The target was a helix-turn-helix domain-containing protein from Staphylococcaceae.

Target sequence: MFLTVKETAELLRMSERQVYKLIQQNVIPHIKIKGKILVEREELLLSIKHKEDSDNAKNKTTTITD

Starting nanobody (VHH), numbered sequentially along the chain: QVQLVESGGGLVQAGGSLRLSCAASGRFSIILWDGWFRQAPGKERDIVAAINSSKGNTYYADSVKGRFTISRDNAKNTVYLQMNSLKPEDTAVYYCNALYLEEGGGGFGASWGQGTQVTVSS

Computed backbone of the complex, before any changes:
């Protein structure tokens, strides 16, 4: 699921200019598609990258032992 | 769903320091970023600082650069704002904010704290 810059600005009660600044500083997780910027959750992006690997990967085990 | 509780505000003399804390609790999958905003009387709420929760990248408004430091303790889901060299113009109600993912594959959520007053006397 993605938020547009406009939706993000409304949700966070700030201007679109301010949202773009936060995206430029890599404070808000985002992707860029066809010249548009969409705010995206980082966890989903990581899951997509590791889709081919098992879900019981090292990360789940490491979290439990911490 | 997510509750944010600020603490650490108060009255301080110009040149002094305060450390604000914002603890997150409740049901969420992950916090994506945290922000500190402030609102002085008769003015709009403005962003002060923000931090990406996983990468640690930060943003600061020009008016606070070099004086304020945002940090996060991911284990406690708590964000901090260290405010040094305080000036009377820093007087405002400070609000924390979090952008998070809901549990169960829901959507994005945002929460705001109740606010904590910071008053800087000259």
């Amino acid at each position: 699921m993605f938020l547009t810059v406009k939706e993000t600005a409304e949700l966070l009660r700030m201007s679109e200019r301010q949202v773009y600044k936060l995206i430029q500083q890599n404070v808000i997780p985002h992707i860029k598609i066809k010249g548009k910027i969409l705010v995206e959750r980082e966890e989903l992006l990581l899951s997509i990258k590791h889709k081919e690997d098992s879900d019981n990967a090292k990360n789940k085990t490491t979290t439990i032992t911490d | 769903q997510v509750q944010l509780v600020e603490s650490g505000g108060g009255l301080v003399q110009a040149g002094g320091s305060l450390r604000l804390s914002c603890a997150a609790s409740g049901r969420f999958s992950i916090i994506l970023w945290d922000g500190w905003f402030r609102q002085a009387p008769g003015k709009e709420r403005d962003i002060v600082a923000a931090i990406n929760s996983s990468k640690g990248n930060t943003y600061y408004a020009d008016s606070v650069k070099g004086r304020f430091t945002i940090s996060r303790d991911n284990a406690k889901n708590t964000v901090y704002l260290q405010m040094n060299s305080l000036k009377p113009e820093d007087t405002a109600v400070y609000y924390c904010n979090a952008l998070y993912l809901e549990e169960g594959g829901g959507g994005f959520g945002a929460s705001w704290g109740q606010g904590t007053q910071v008053t800087v006397s000259s």

All structures and statements about binding are predictions drawn from modeled interfaces, not measurements.

The first candidate combined W33L in CDR1 with F108Y in CDR3 and far outperformed the starting design in silico. The start had no reliable docking arrangement. Now binder L33 rested against target I28, while binder Y108 lay against target M1, L3 and E40 and hydrogen-bonded to E40 and the R41 backbone. Tyrosine adds a hydroxyl to the phenylalanine ring, which plausibly suited this partly polar patch, although neither mutation was tested alone. This candidate became the parent sequence.

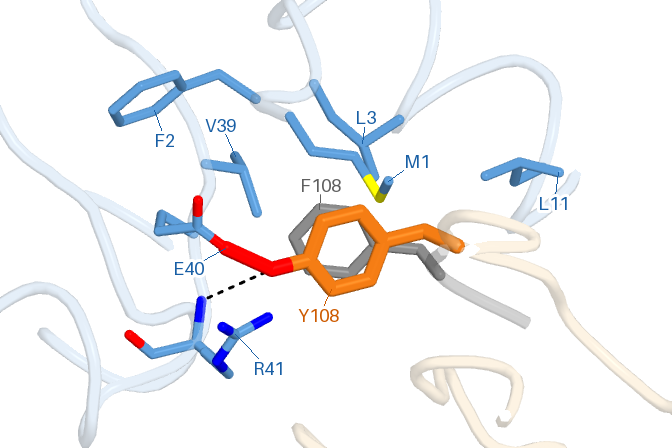
F108Y near target M1, L3, E40 and R41, with the old side chain in gray, the new one in orange and target residues in blue. Here and below, any dashes link polar atoms that lie close in one sampled model; the text follows the consensus of the predictions, so the two can differ.

With K55R in CDR2 and A110V in CDR3, the next candidate underperformed the parent sequence in silico by a wide margin. Binder K55 had formed a salt bridge with target E42, and binder A110 had sat against target L11, but the variant could not be placed with confidence. Arginine preserved the charge, so its different shape or crowding by valine may have been responsible. Both mutations were dropped.

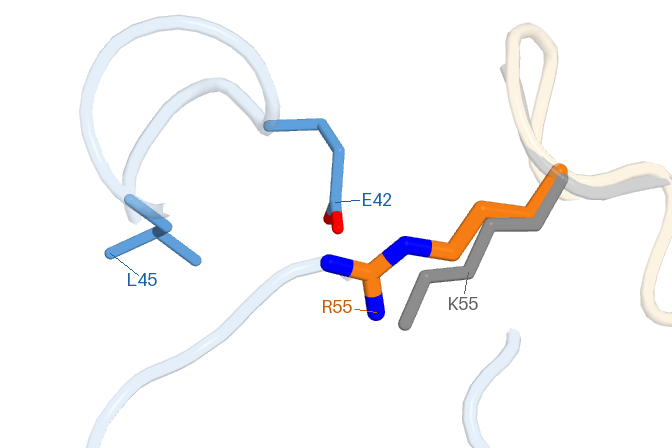
K55R beside target E42 and L45, with the variant laid onto the earlier pose.

L32H in CDR1 and S54A in CDR2 together underperformed heavily in silico and were discarded. Binder L32 had leaned on target P29 and R41, and S54 had grazed target E42. In the variant the nanobody shifted: H32 contacted target L46 and hydrogen-bonded to its backbone, while A54 brushed target I48. Binder L33 traded target I28 for L12, and binder K55 left target E42. The new hydrogen bond apparently did not compensate for the displaced loops.

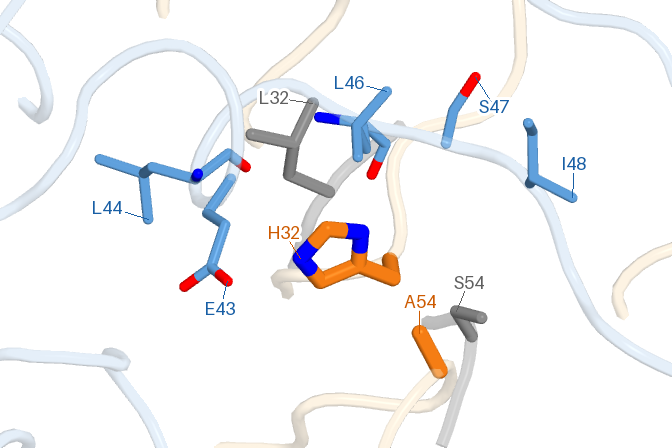
L32H and S54A near target L46 and I48, with the old binder laid onto the new pose.

A candidate carrying L32Y along with I51Y and S54Y in CDR2 greatly underperformed in silico. Besides the L32 contacts with target P29 and R41, the parent had light contacts from binder I51 to target V27 and from S54 to target E42. No dependable complex emerged with the tyrosines, perhaps because the large rings could not all be accommodated. The parent sequence was retained.

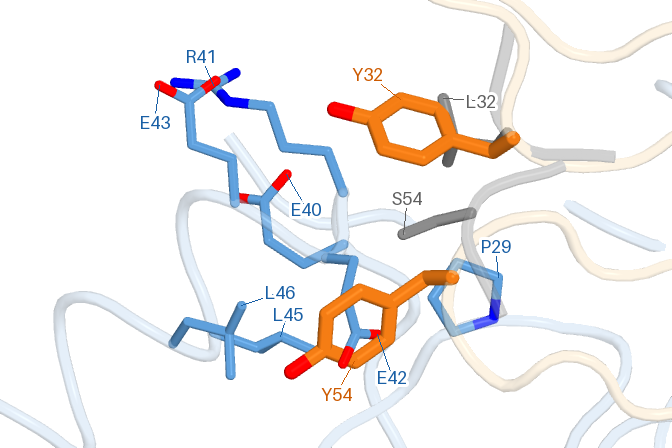
L32Y and S54Y near target P29, R41 and E42, with the variant laid onto the earlier pose.

Pairing L32Q with Y59N in CDR2 produced a candidate that underperformed severely in silico. Binder L32 had covered target P29 and R41, and Y59 had covered target L22. With polar amides at both sites, the binding mode was undefined, consistent with a loss of nonpolar contact. The pair was set aside.

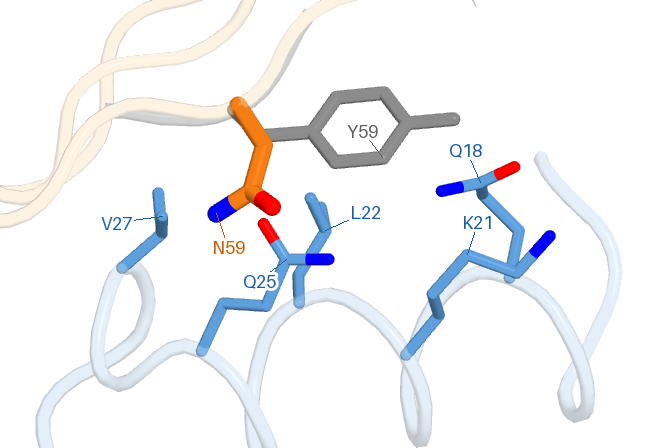
Y59N near target Q18, L22 and Q25, with the variant laid onto the earlier pose.

The single CDR1 mutation I30S performed about level with the parent sequence in silico. Binder I30 had no persistent contact with the target, and serine only skimmed target R41. The position appeared peripheral enough to tolerate a small polar residue, and the parent sequence stayed unchanged.

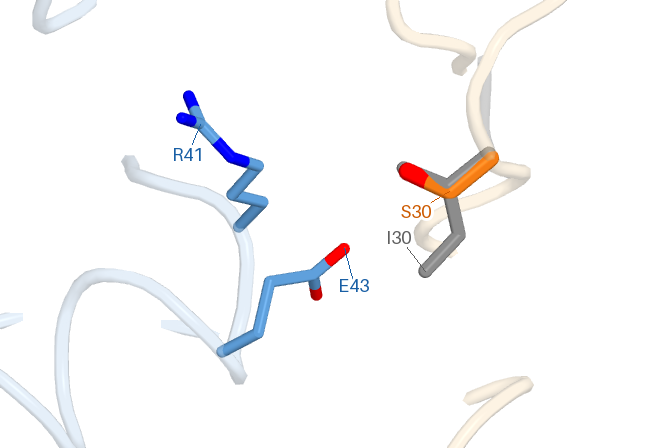
I30S near target R41 and E43.

On its own, Y59V underperformed in silico and was not kept. Binder Y59 had rested on target L22, whereas valine met target Q25 and V27. Binder I47 lost target Q18, and binder N57 exchanged its packing against target N26 and V27 for a hydrogen bond to the N26 backbone. Although binder L33 gained target V27, the result suggested that tyrosine's size and reach toward L22 mattered.

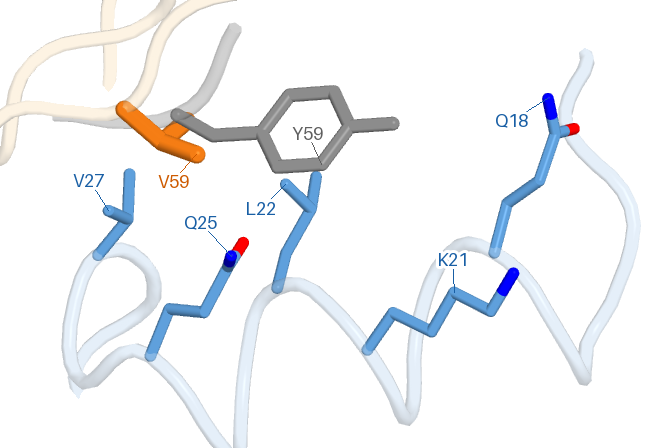
Y59V among target L22, Q25 and V27.

Combining Y59L with L101K in CDR3 gave a candidate that fell far short of the parent sequence in silico. Binder Y59 had contacted target L22 and L101 had lain along target R41, but the variant had no credible docked position. Leucine may have been a poor substitute for the ring, and lysine would have put a positive charge beside an arginine. Neither mutation was adopted.

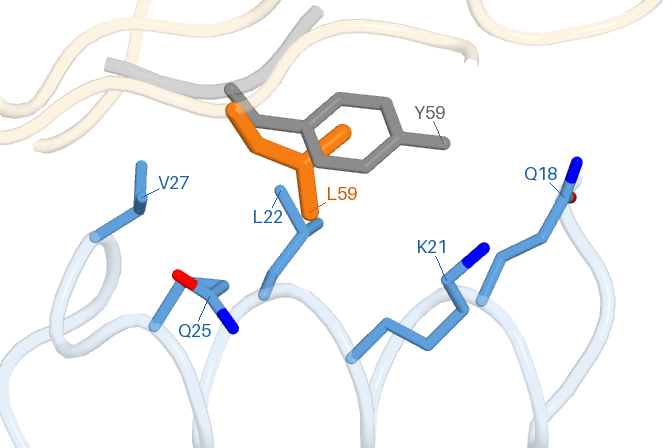
Y59L near target Q18, L22 and V27.

N52D in CDR2, with L99Y and L101V in CDR3, also underperformed by a large margin in silico. Binder N52 had contacted target V27 and hydrogen-bonded to its backbone, L99 had lightly touched target L3, L11, L12 and V39, and L101 had met target R41. The variant's placement was unresolved. Aspartate lacks asparagine's side-chain hydrogen-bond donor, tyrosine may have crowded the hydrophobic patch, and valine has less reach, but these effects could not be separated. The parent sequence stood.

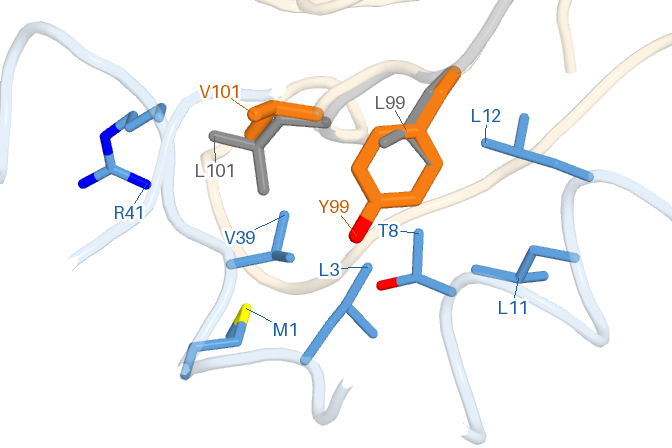
L99Y and L101V near target L3, L11, L12 and R41, with the variant laid onto the earlier pose.

The candidate bearing L33K, Y59H and L101T underperformed drastically in silico and was rejected. The original binder residues had contacted target I28, L22 and R41, respectively, and no trustworthy complex remained after their replacement. Each mutation added polarity at a packing site, and a lysine charge beside target I28 may have been especially costly.

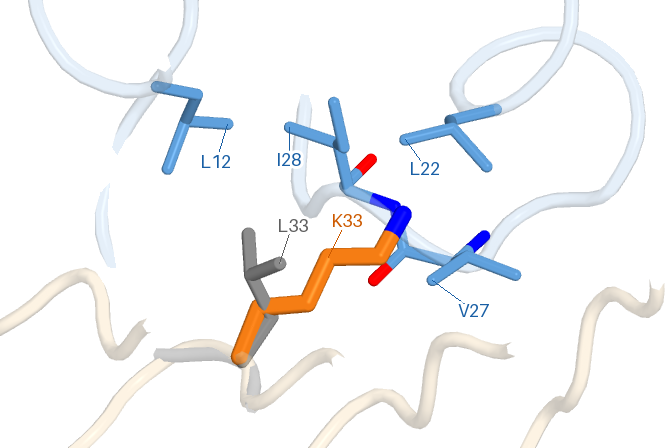
L33K near target L12, V27 and I28, with the variant laid onto the earlier pose.

Two CDR3 mutations, N97G and Y108M, jointly underperformed in silico. Glycine gave up the faint contact of binder N97 with target L12. Binder M108 still touched target L3 and E40 and reached V39, but lost M1 and the tyrosine's hydrogen bonds to E40 and the R41 backbone. Those losses offered a likely explanation, despite a new hydrogen bond from binder R45 to the target L12 backbone. The mutations were not carried forward.

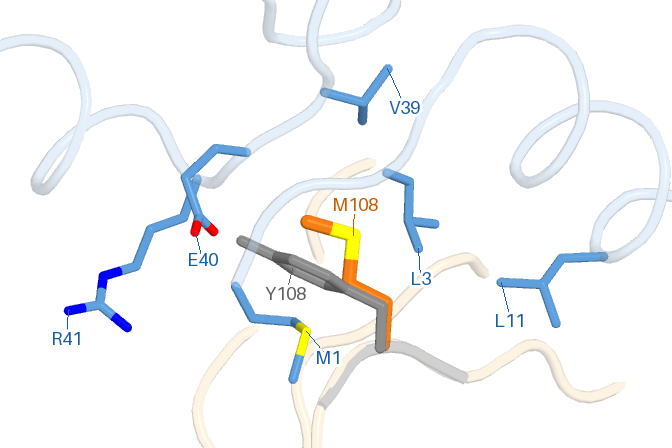
Y108M near target L3, V39, E40 and R41.

When L32R was joined with S54L, the candidate underperformed in silico and left the parent sequence in place. The nanobody moved again. Instead of meeting target P29 and R41, binder R32 hydrogen-bonded to the backbone of target L44 and L45 and lay against L44 and S47. Binder residue 54 moved from target E42 to S47, and the salt bridge from binder K55 to target E42 disappeared. As with L32H and S54A, the alternative arrangement seemed less favorable.

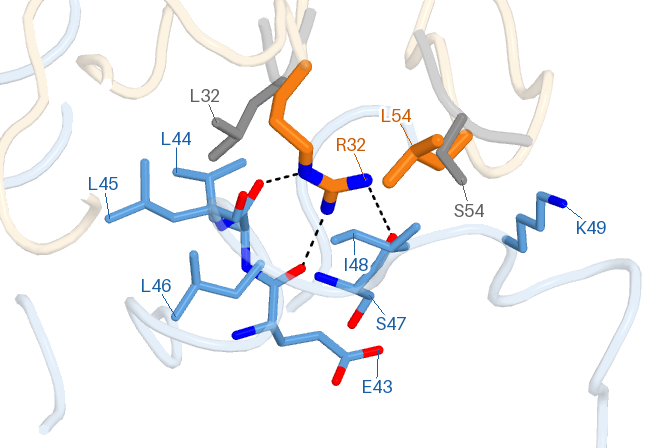
L32R and S54L near target L44, L45 and S47, with the old binder laid onto the new pose.

A candidate uniting I30S and D34N in CDR1 with S54V outperformed the parent sequence in silico and replaced it. Binder S30 brushed target R41 and E43, and residue 34 had no stable target contact before or after. Binder V54 sat firmly against target E42, which serine had only grazed. Binder N52 also gained a hydrogen bond to E42, and L33 reached target L12. Because I30S alone had been neutral, the gain may have come from valine's closer fit, an indirect effect of removing the D34 charge, or the combination.

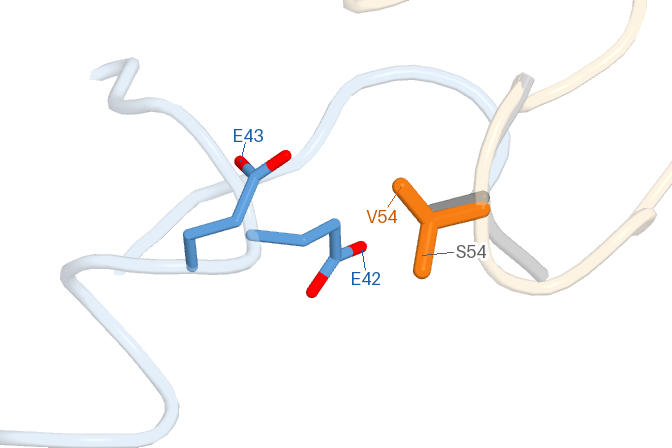
S54V beside target E42 and E43.

Added to this new parent, the CDR3 mutation G109N outperformed it in silico and was carried forward. Both glycine and asparagine made only marginal contact with target L11, so the contacts did not explain the gain. Reduced flexibility next to binder Y108 was one untested possibility.

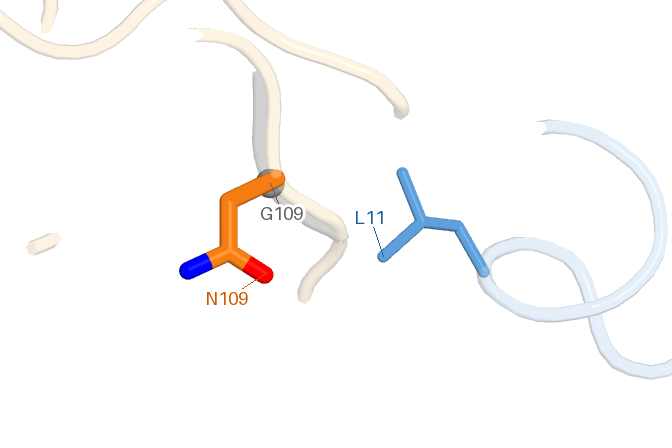
G109N near target L11.

Introducing L32T, N97L and L99M yielded a candidate that strongly underperformed in silico. Binder T32 kept target P29 but lost R41. Binder L97 pressed more closely on target L12, and residue 99 switched from target L3 and L11 to L11 and L12. Elsewhere, binder L33 lost target L12, Y108 lost target F2, and N52 lost a hydrogen bond to the target N26 backbone. Added contact at L12 and a restored salt bridge from binder K55 to target E42 apparently could not offset these losses, and the candidate was dropped.

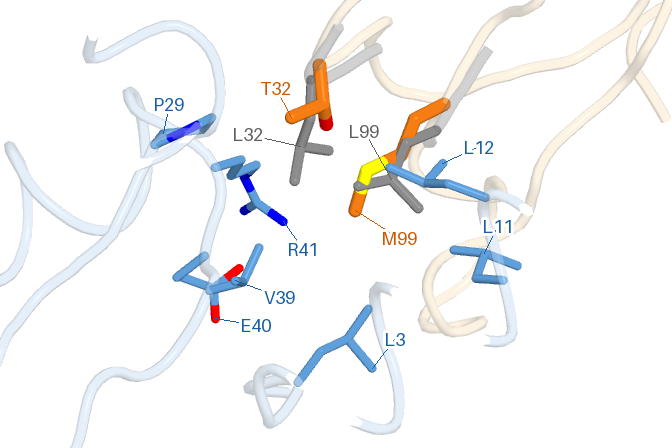
L99M and L32T near target L3, L11, L12 and P29.

The adjacent mutations L32H and L33V underperformed the parent sequence sharply in silico and were not retained. Binder H32 kept target R41 but lost P29, while the shorter V33 contacted target V27 and I28 instead of L12 and I28. Binder L99 slid from target L3 and L11 to L12, and N52 lost its hydrogen bond to the target N26 backbone. Here too binder K55 regained its salt bridge, suggesting that this interaction could not make up for disturbed packing.

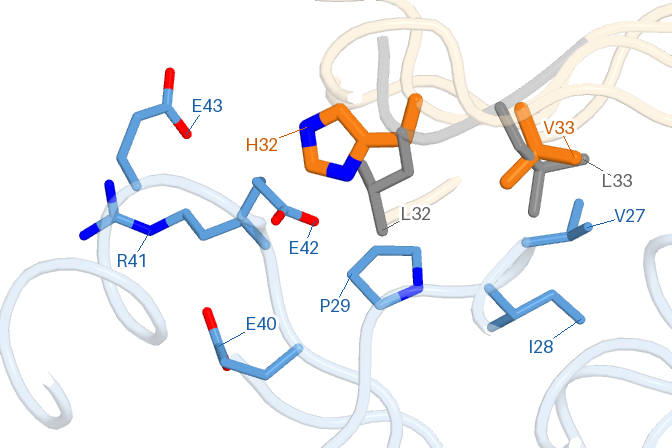
L32H and L33V near target V27, I28, P29 and R41.

The best design overall was the G109N candidate, which carried I30S, W33L, D34N, S54V, F108Y and G109N. It far outperformed the starting design in silico and had a confidently predicted interface.

Final sequence: QVQLVESGGGLVQAGGSLRLSCAASGRFSSILLNGWFRQAPGKERDIVAAINSVKGNTYYADSVKGRFTISRDNAKNTVYLQMNSLKPEDTAVYYCNALYLEEGGGGYNASWGQGTQVTVSS

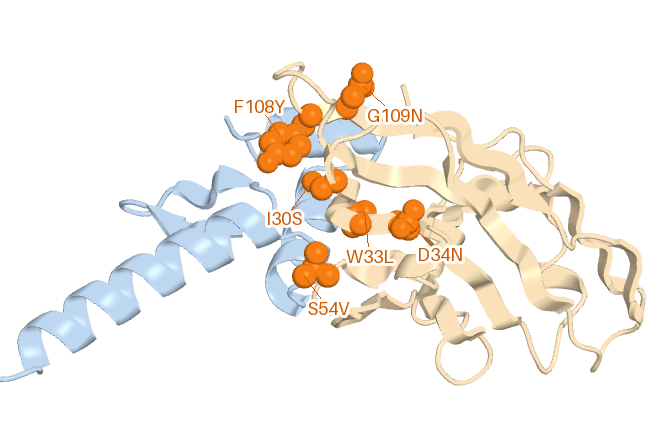
The final complex, with the target in pale blue, the binder in pale orange and side chains that differ from the start as orange spheres.

Overall, the predictions favored well-fitted nonpolar side chains supported by hydrogen bonds. In CDR1, they favored leucine at 32 against target P29 and R41, and at 33 against target L12 and I28. In CDR2, they favored a hydrogen-bonding amide at 52 for target E42 and the N26 and V27 backbone, valine at 54 and lysine at 55 against target E42, and tyrosine at 59 over target L22. In CDR3, they favored leucine at 99 for target L3 and L11, leucine at 101 along target R41, asparagine at 109 and a small alanine at 110 beside target L11. Tyrosine at 108 supplied both a ring for target M1, F2 and L3 and hydrogen bonding to target E40 and R41. Binder N57 and framework residues F37, R45, I47 and W112 completed the interface but were never varied.

The predictions disfavored shrinking binder Y59, as well as combinations that replaced L32, L33, L99, L101 or Y108, particularly with polar or charged residues at packing sites. Only the mutations at 30, 59 and 109 were tested singly, so the other preferences remained inferences. New hydrogen bonds or salt bridges were not favored when they came at the expense of the established packing.